User: The target is a bacterial DUF1844 domain-containing protein: MADETTGADEQSGISFAAFVLSLAHTAAVHFGDIPDPVSGEKGEMNLPAAAQMIDILMLIAEKTKGNLTAEERQMLDSVLYELRLRFVDATRSTPPSSEPKSRIIIP

The starting minibinder is: NKMTKKEKKLIKKAMAGFLERQRKAMMKELKKILEANDDEEEKEKAVKYYEKKYENLKKDMEKLFEKYFGN

Modelled complex:
């Protein structure tokens, strides 16, 4: 018989993870990937604004070294990885190449 | 902590943007409740609930800033 609540499970307030995810959501809005929740519309891709969100997340990652749980660190690193890949993809024009990009053939 | 004034401003701007988006989302939900309800007492409870929810969120963001970025 073990009450396996590992302790610290009654937490309240906004979490670090919720704040980070909100910034990631904002970046996705700026990429034009999801609708702006205020206007309800997808906007044109705004790479400078997306880059600003990524820069803020990178700053957060630097200034929170040693201050995050493993779960918080893993989530922050995953968010940054995905956004930086998306940014690289977005900054590449799809130049006239001899083959069209596969659409939807996403594994 | 070695955050510059510019770096603090960037994080605070991000937090302010988050708060404003949450405020607007809360107002949107509140509007739906007010439109769906005829009882003035229930409408006033909904207004107070979202006002308190937003004030608590502001305090939570301040605490989060102090915990992760303060000093």

Reply: All structures and binding changes described here are computational predictions, not observations.

User: Would M3W+D60F+F69V make the binder better?

Reply: Probably not; it looks far worse. In the starting binder, M3 rests on target K63, D60 hydrogen-bonds to the backbone of target I14, and F69 covers target I60, K63 and T64. Phenylalanine cannot make that hydrogen bond and valine has less reach, which may matter, but the design has no reliable placement to inspect.

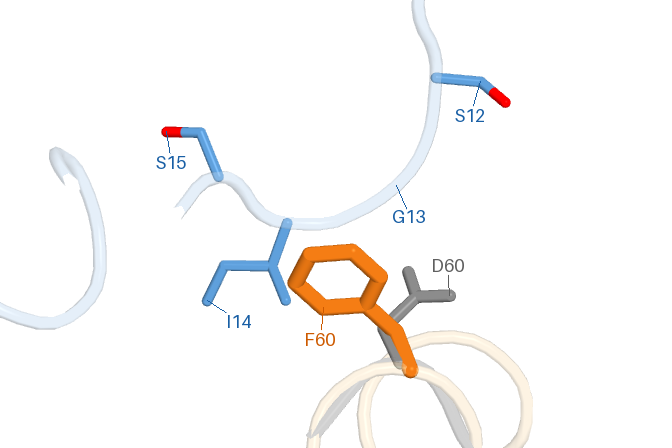
D60F is overlaid on the parent's pose near target G13 and I14, with the old side chain gray, the new one orange and target residues blue. These views use one predicted model apiece and draw its polar contacts as dashes; the description keeps to bonds found in a majority of the models.

User: Would you keep F18M+K67R+F69M or drop it?

Reply: Either way; predicted binding hardly shifts, so the parent stays. Binder M18 retains target S22 and trades I14 for F19, while binder M69 retains target I60 and T64 but loses K63. Binder R67 gives up a faint touch on target N67. Flexible, nonpolar methionine seems a passable substitute for both rings.

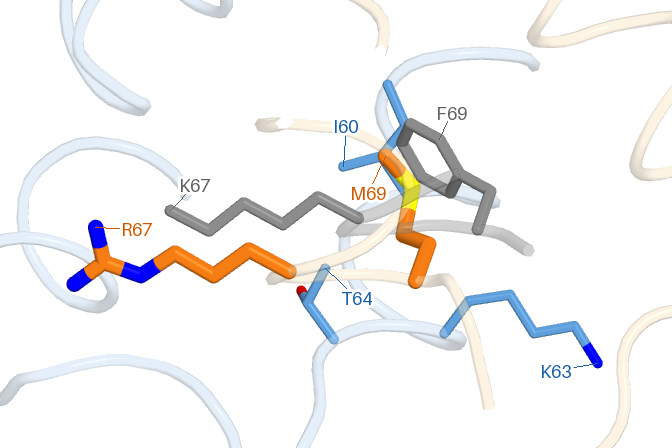
F69M and K67R are shown with target I60, K63 and T64.

User: How does E51K+K52R+L64I alter the interaction?

Reply: The predicted interaction is enhanced, and this design becomes the parent. On the binder's second helix, L64 lies against target F19, whereas I64 meets target S15 and F16. Binder A14 and F18 pick up target F19, though binder F18 and M61 lose target I14. Branched isoleucine may fit better here, but the changes at 51 and 52, off the interface, could also contribute.

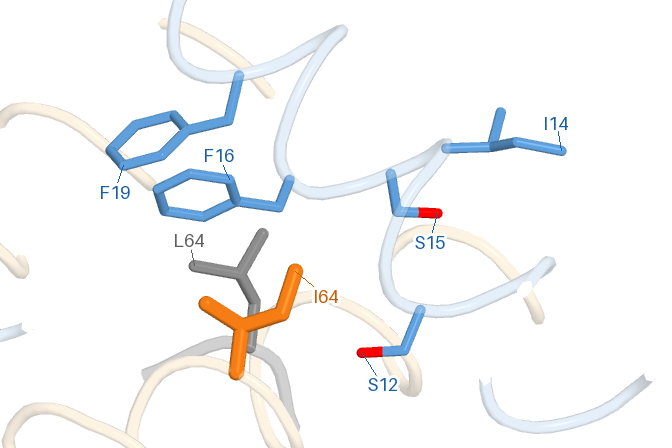
L64I is shown with target I14, S15, F16 and F19.

User: How would binding shift if the binder took on A25L+Y49R+L57I?

Reply: It would probably strengthen, and these changes carry forward. On the binder's first helix, L25 reaches target P37 and V38, a nonpolar stretch of loop that alanine leaves untouched. Binder K24 and K28 also engage V38. Binder I57 sits against target I14, where leucine only grazes S15, and position 49 stays off the target. Better coverage of both loops plausibly explains the gain.

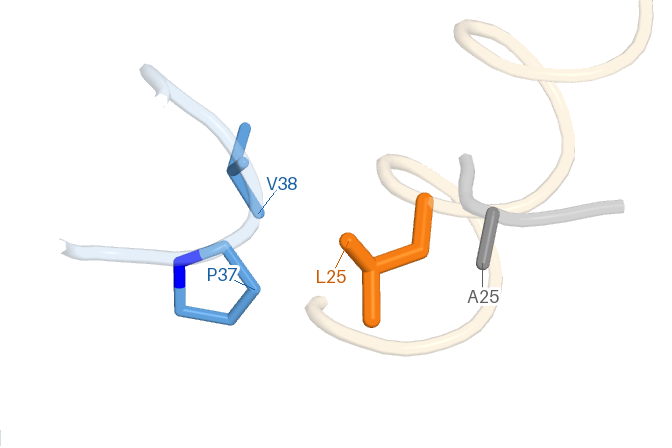
A25L is shown with target P37 and V38.

User: Would L25T+D60N+F69Y improve the binder?

Reply: Probably not; it looks much worse. The binder's smaller, more polar T25 lets go of target P37 and V38. Its N60 still touches target I14 but lacks the backbone hydrogen bond, while its Y69 keeps target I60 and T64 and adds K63. The losses at the loops may be responsible, though the tyrosine hydroxyl could also be costly to bury.

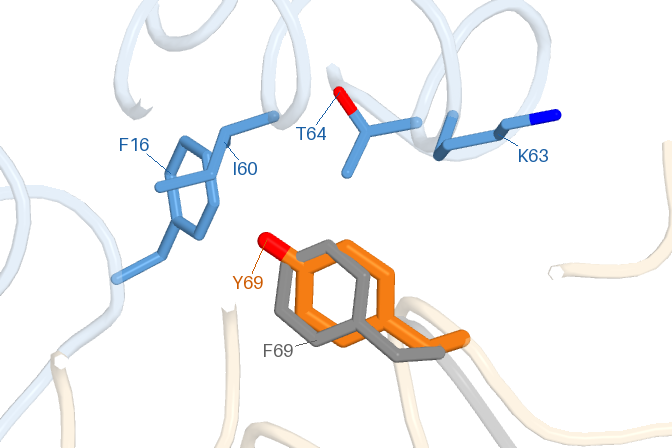
F69Y is shown with target F16, I60, K63 and T64.

User: Would you keep or drop L25V+D60W+F69S?

Reply: Drop it; predicted binding suffers badly, and no dependable bound structure emerges. Valine shortens the reach toward target P37 and V38, tryptophan removes the carboxylate that bonds to target I14, and serine strips away the ring covering target I60 and T64. Any of these could hurt.

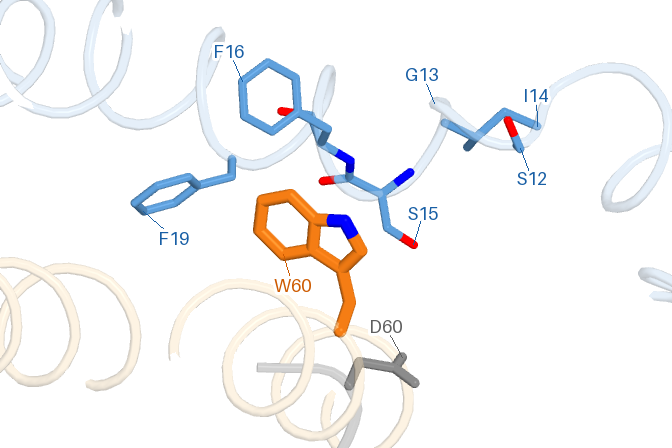
D60W is shown with target G13, I14, S15 and F16.

User: What does M3Q+Y68L+F69V do to the interaction?

Reply: It is predicted to be greatly diminished. The parent's Y68 nestles among target F16, T64 and L68 and hydrogen-bonds to target E72, a bond leucine cannot form. Removing the neighboring rings at 68 and 69 probably undermines this end of the helix, and M3Q alters a contact with target K63. The new contacts are too uncertain to describe.

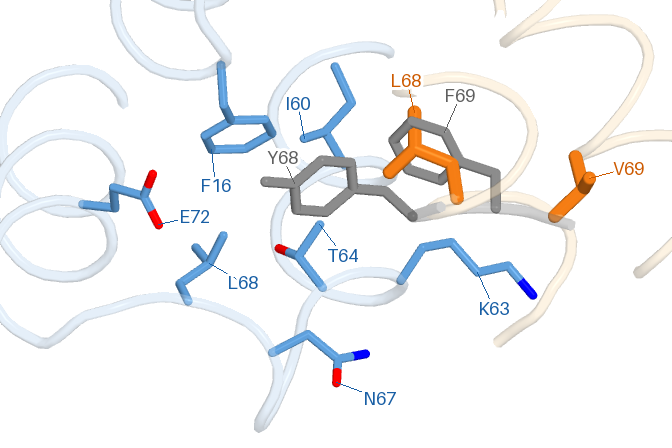
Y68L and F69V are shown with target F16, I60, T64, L68 and E72.

User: How would binding shift with L10I+R21L+E44K?

Reply: It would probably strengthen, making this the new parent. Binder I10 keeps leucine's contact with target L59, and position 44 remains off the interface. Binder L21 gives up arginine's hydrogen bond to target T26 and only brushes target S22, P37 and V38. That bond appears dispensable, but the contacts do not explain the gain.

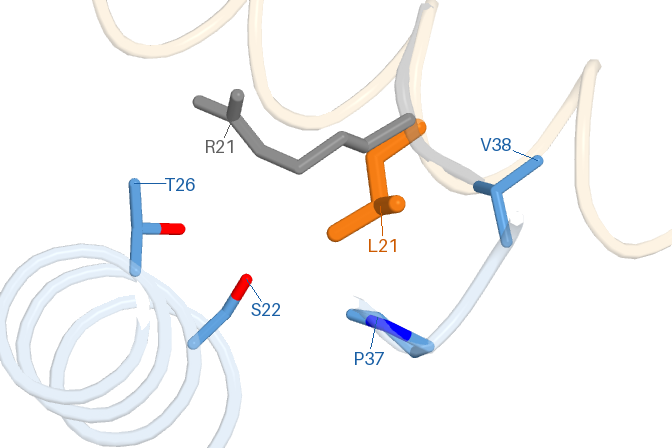
R21L is shown with target S22, T26, P37 and V38.

User: Would M26L+M27E+E40G make the binder better?

Reply: Probably not; it looks about unchanged, and the parent stays. None of these binder positions holds a lasting contact with the target before or after, which may be why the changes are tolerated.

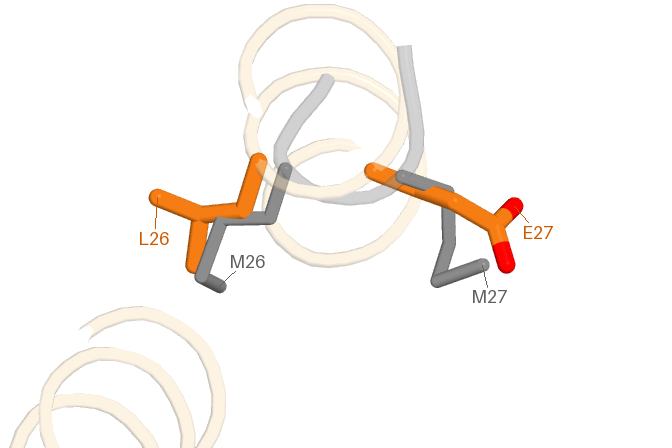
M26L and M27E are shown, with no target residue near enough to draw.

User: Would you keep K8A+K45E+K63E?

Reply: Either way; computed binding is about level, so the parent is retained. All three binder positions lie outside the interface. Elsewhere, binder N1 bonds to the backbone of target E62 and binder E7 and I11 settle against target K63, while binder I11 and A14 lose target I60 and I56, respectively. These shifts may cancel.

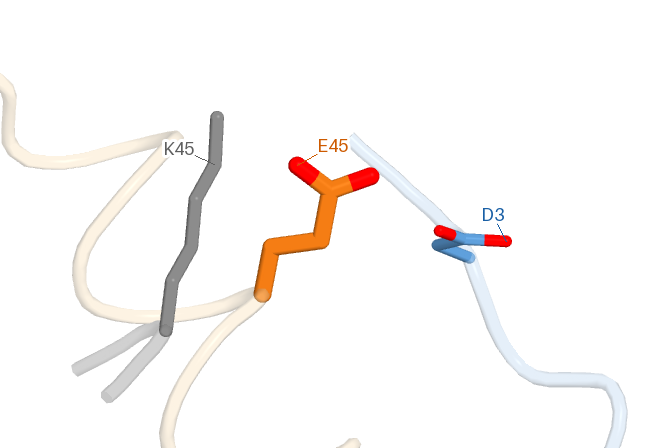
K45E is shown with target D3.

User: How does M3H+M15Y+K63R affect the interaction?

Reply: The modelled interaction is sharply diminished, with no trustworthy docking arrangement. The parent's M15 lies against target F19, where a rigid, larger tyrosine may not fit. M3H could also disturb the contact with target K63, whereas the binder's own K63 has no steady target partner in the parent.

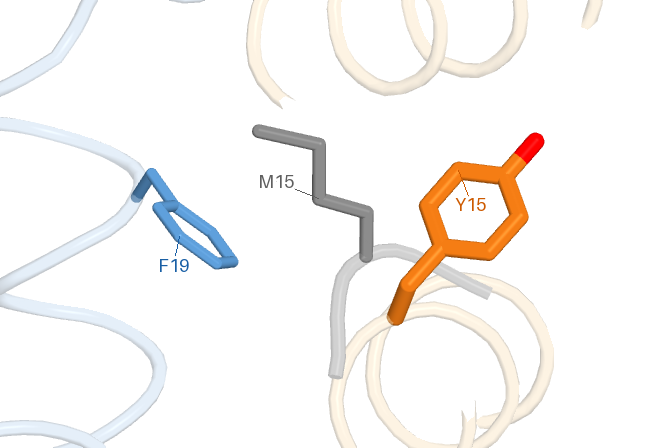
M15Y is shown with target F19.

User: What would happen to binding with N1D+I11M+M61R?

Reply: It would likely weaken greatly. In the parent, N1 only skims the target, I11 rests on target L59 and I60, and M61 meets target F19. Arginine would bring a charge into that nonpolar contact, and methionine may fit less snugly than isoleucine. Both are inferences, since the design's placement is unresolved.

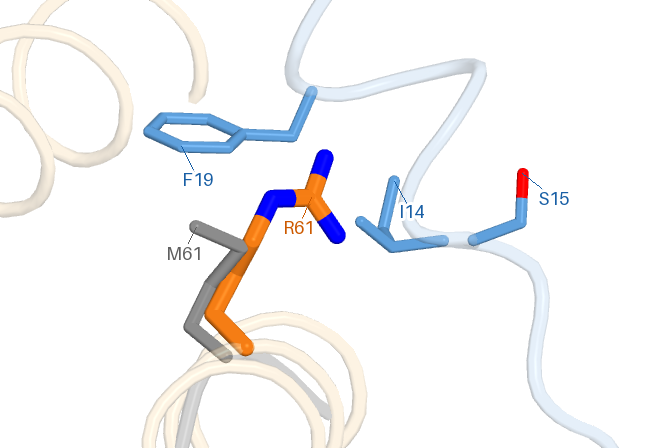
M61R is overlaid on the parent's pose near target I14, S15 and F19.

User: Would E7W+K28M+I57F be an improvement?

Reply: Probably not; it looks far worse and cannot be placed reliably. The parent's E7 lies on target L59 and forms a salt bridge with target K63, its K28 bonds to the backbone of target V38, and its I57 meets target I14. The changes remove the charged groups at 7 and 28 and may crowd I14.

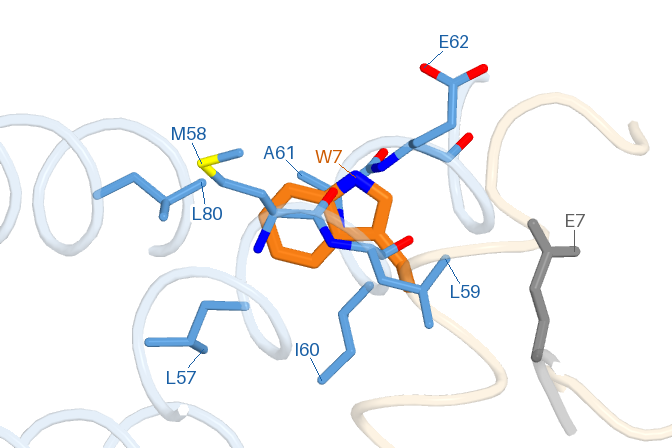
E7W is overlaid on the parent's pose near target M58, L59, I60 and E62.

User: Is E7Y+K59N+F69M one to keep or drop?

Reply: Drop it; expected binding falls steeply, leaving the bound geometry uncertain. Binder K59 has no regular target contact in the parent, and F69M is tolerated in an earlier combination. Suspicion therefore falls on E7Y, which cannot preserve the salt bridge to target K63, although no design isolates it.

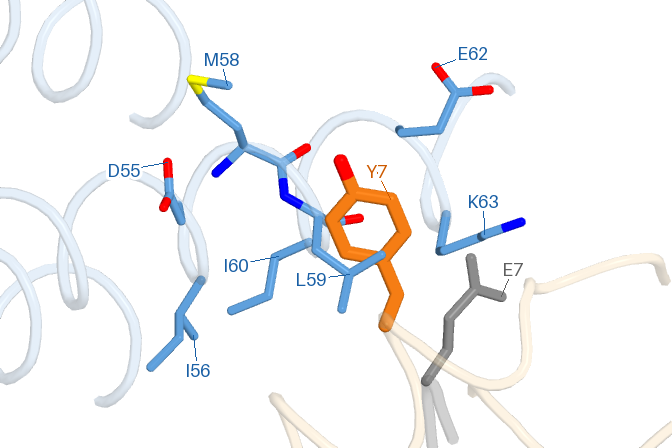
E7Y is shown with target L59, E62 and K63.

User: How does N1E+K59L+K63W alter the interaction?

Reply: It is diminished in the prediction. Binder E1 grazes target K63, much as asparagine does, and binder positions 59 and 63 stay clear of the target. The contacts offer little explanation; replacing lysines with greasy side chains may suit the binder's surface poorly.

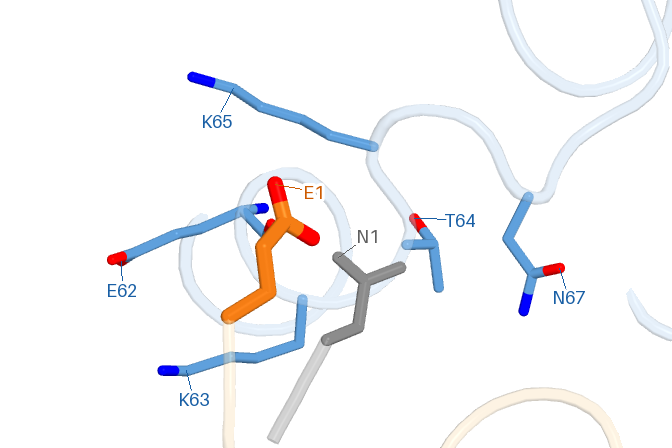
N1E is shown with target E62, K63 and N67.

User: How would binding respond to I10H+M61W+F69W?

Reply: It would likely weaken severely, and no convincing complex emerges. The parent's I10, M61 and F69 meet target L59, F19 and I60, respectively, all nonpolar. Histidine adds polarity to the first contact, and the tryptophans may overfill the others.

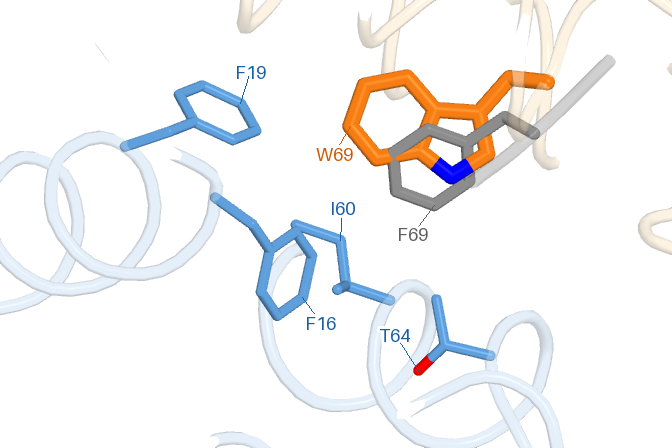
F69W is overlaid on the parent's pose near target F16, F19, I60 and T64.

User: Would K2R+L25I+Y68T make the binder better?

Reply: Probably not; it looks much worse. Binder R2 preserves a backbone hydrogen bond with target K63, but binder I25 loses target P37 and V38. Binder T68 contacts target N67 and L68 while forfeiting F16, T64 and the bond to E72. Binder D60 also loses its bond to target I14. The changes at 25 and 68 may together loosen the wider interface.

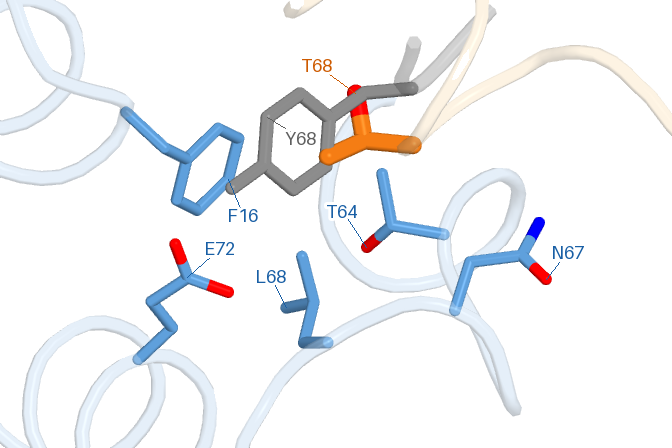
Y68T is shown with target F16, T64, N67, L68 and E72.

User: Which design is best overall?

Reply: It is the one combining E51K+K52R+L64I, A25L+Y49R+L57I and L10I+R21L+E44K, predicted to bind far better than the start, with a confidently modelled interface: NKMTKKEKKIIKKAMAGFLELQRKLMMKELKKILEANDDEEEKKKAVKRYKRKYENIKKDMEKIFEKYFGN

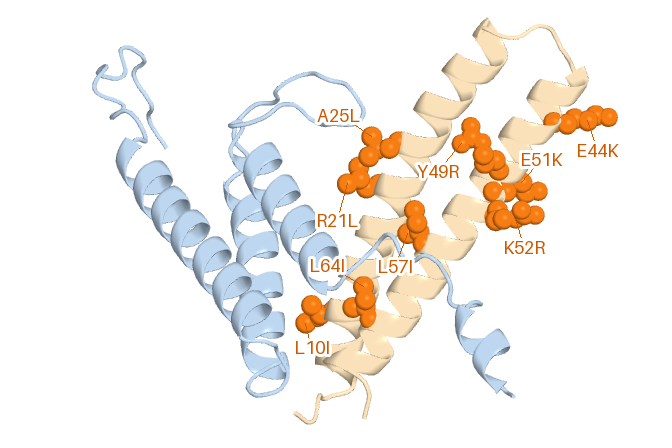
The final complex shows the target in pale blue and the binder in pale orange, with side chains that differ from the start as orange spheres.

User: What does this target want from a binder?

Reply: The predictions favor closely fitted nonpolar side chains along the target's helices: binder I10, I11 and A14 over target I56, L59 and I60, and binder M15, F18 and M61 around target F19. At the loops, they favor binder I57 and I64 beside target I14, and binder L25 on target P37 and V38, a contact that alanine, threonine and isoleucine miss. Binder F69 suits target I60 and T64, with methionine tolerated in one combination.

The favored polar contacts pair binder E7 with target K63, binder K28 with the backbone of target V38, binder D60 with the backbone of target I14, and binder Y68 with target E72.

The predictions argue against aromatic residues at binder positions 7, 15, 57 and 60, charge or extra bulk at 61, losing tyrosine at 68, and small or oversized residues at 69. Because every design combines changes, each single-position preference remains an inference.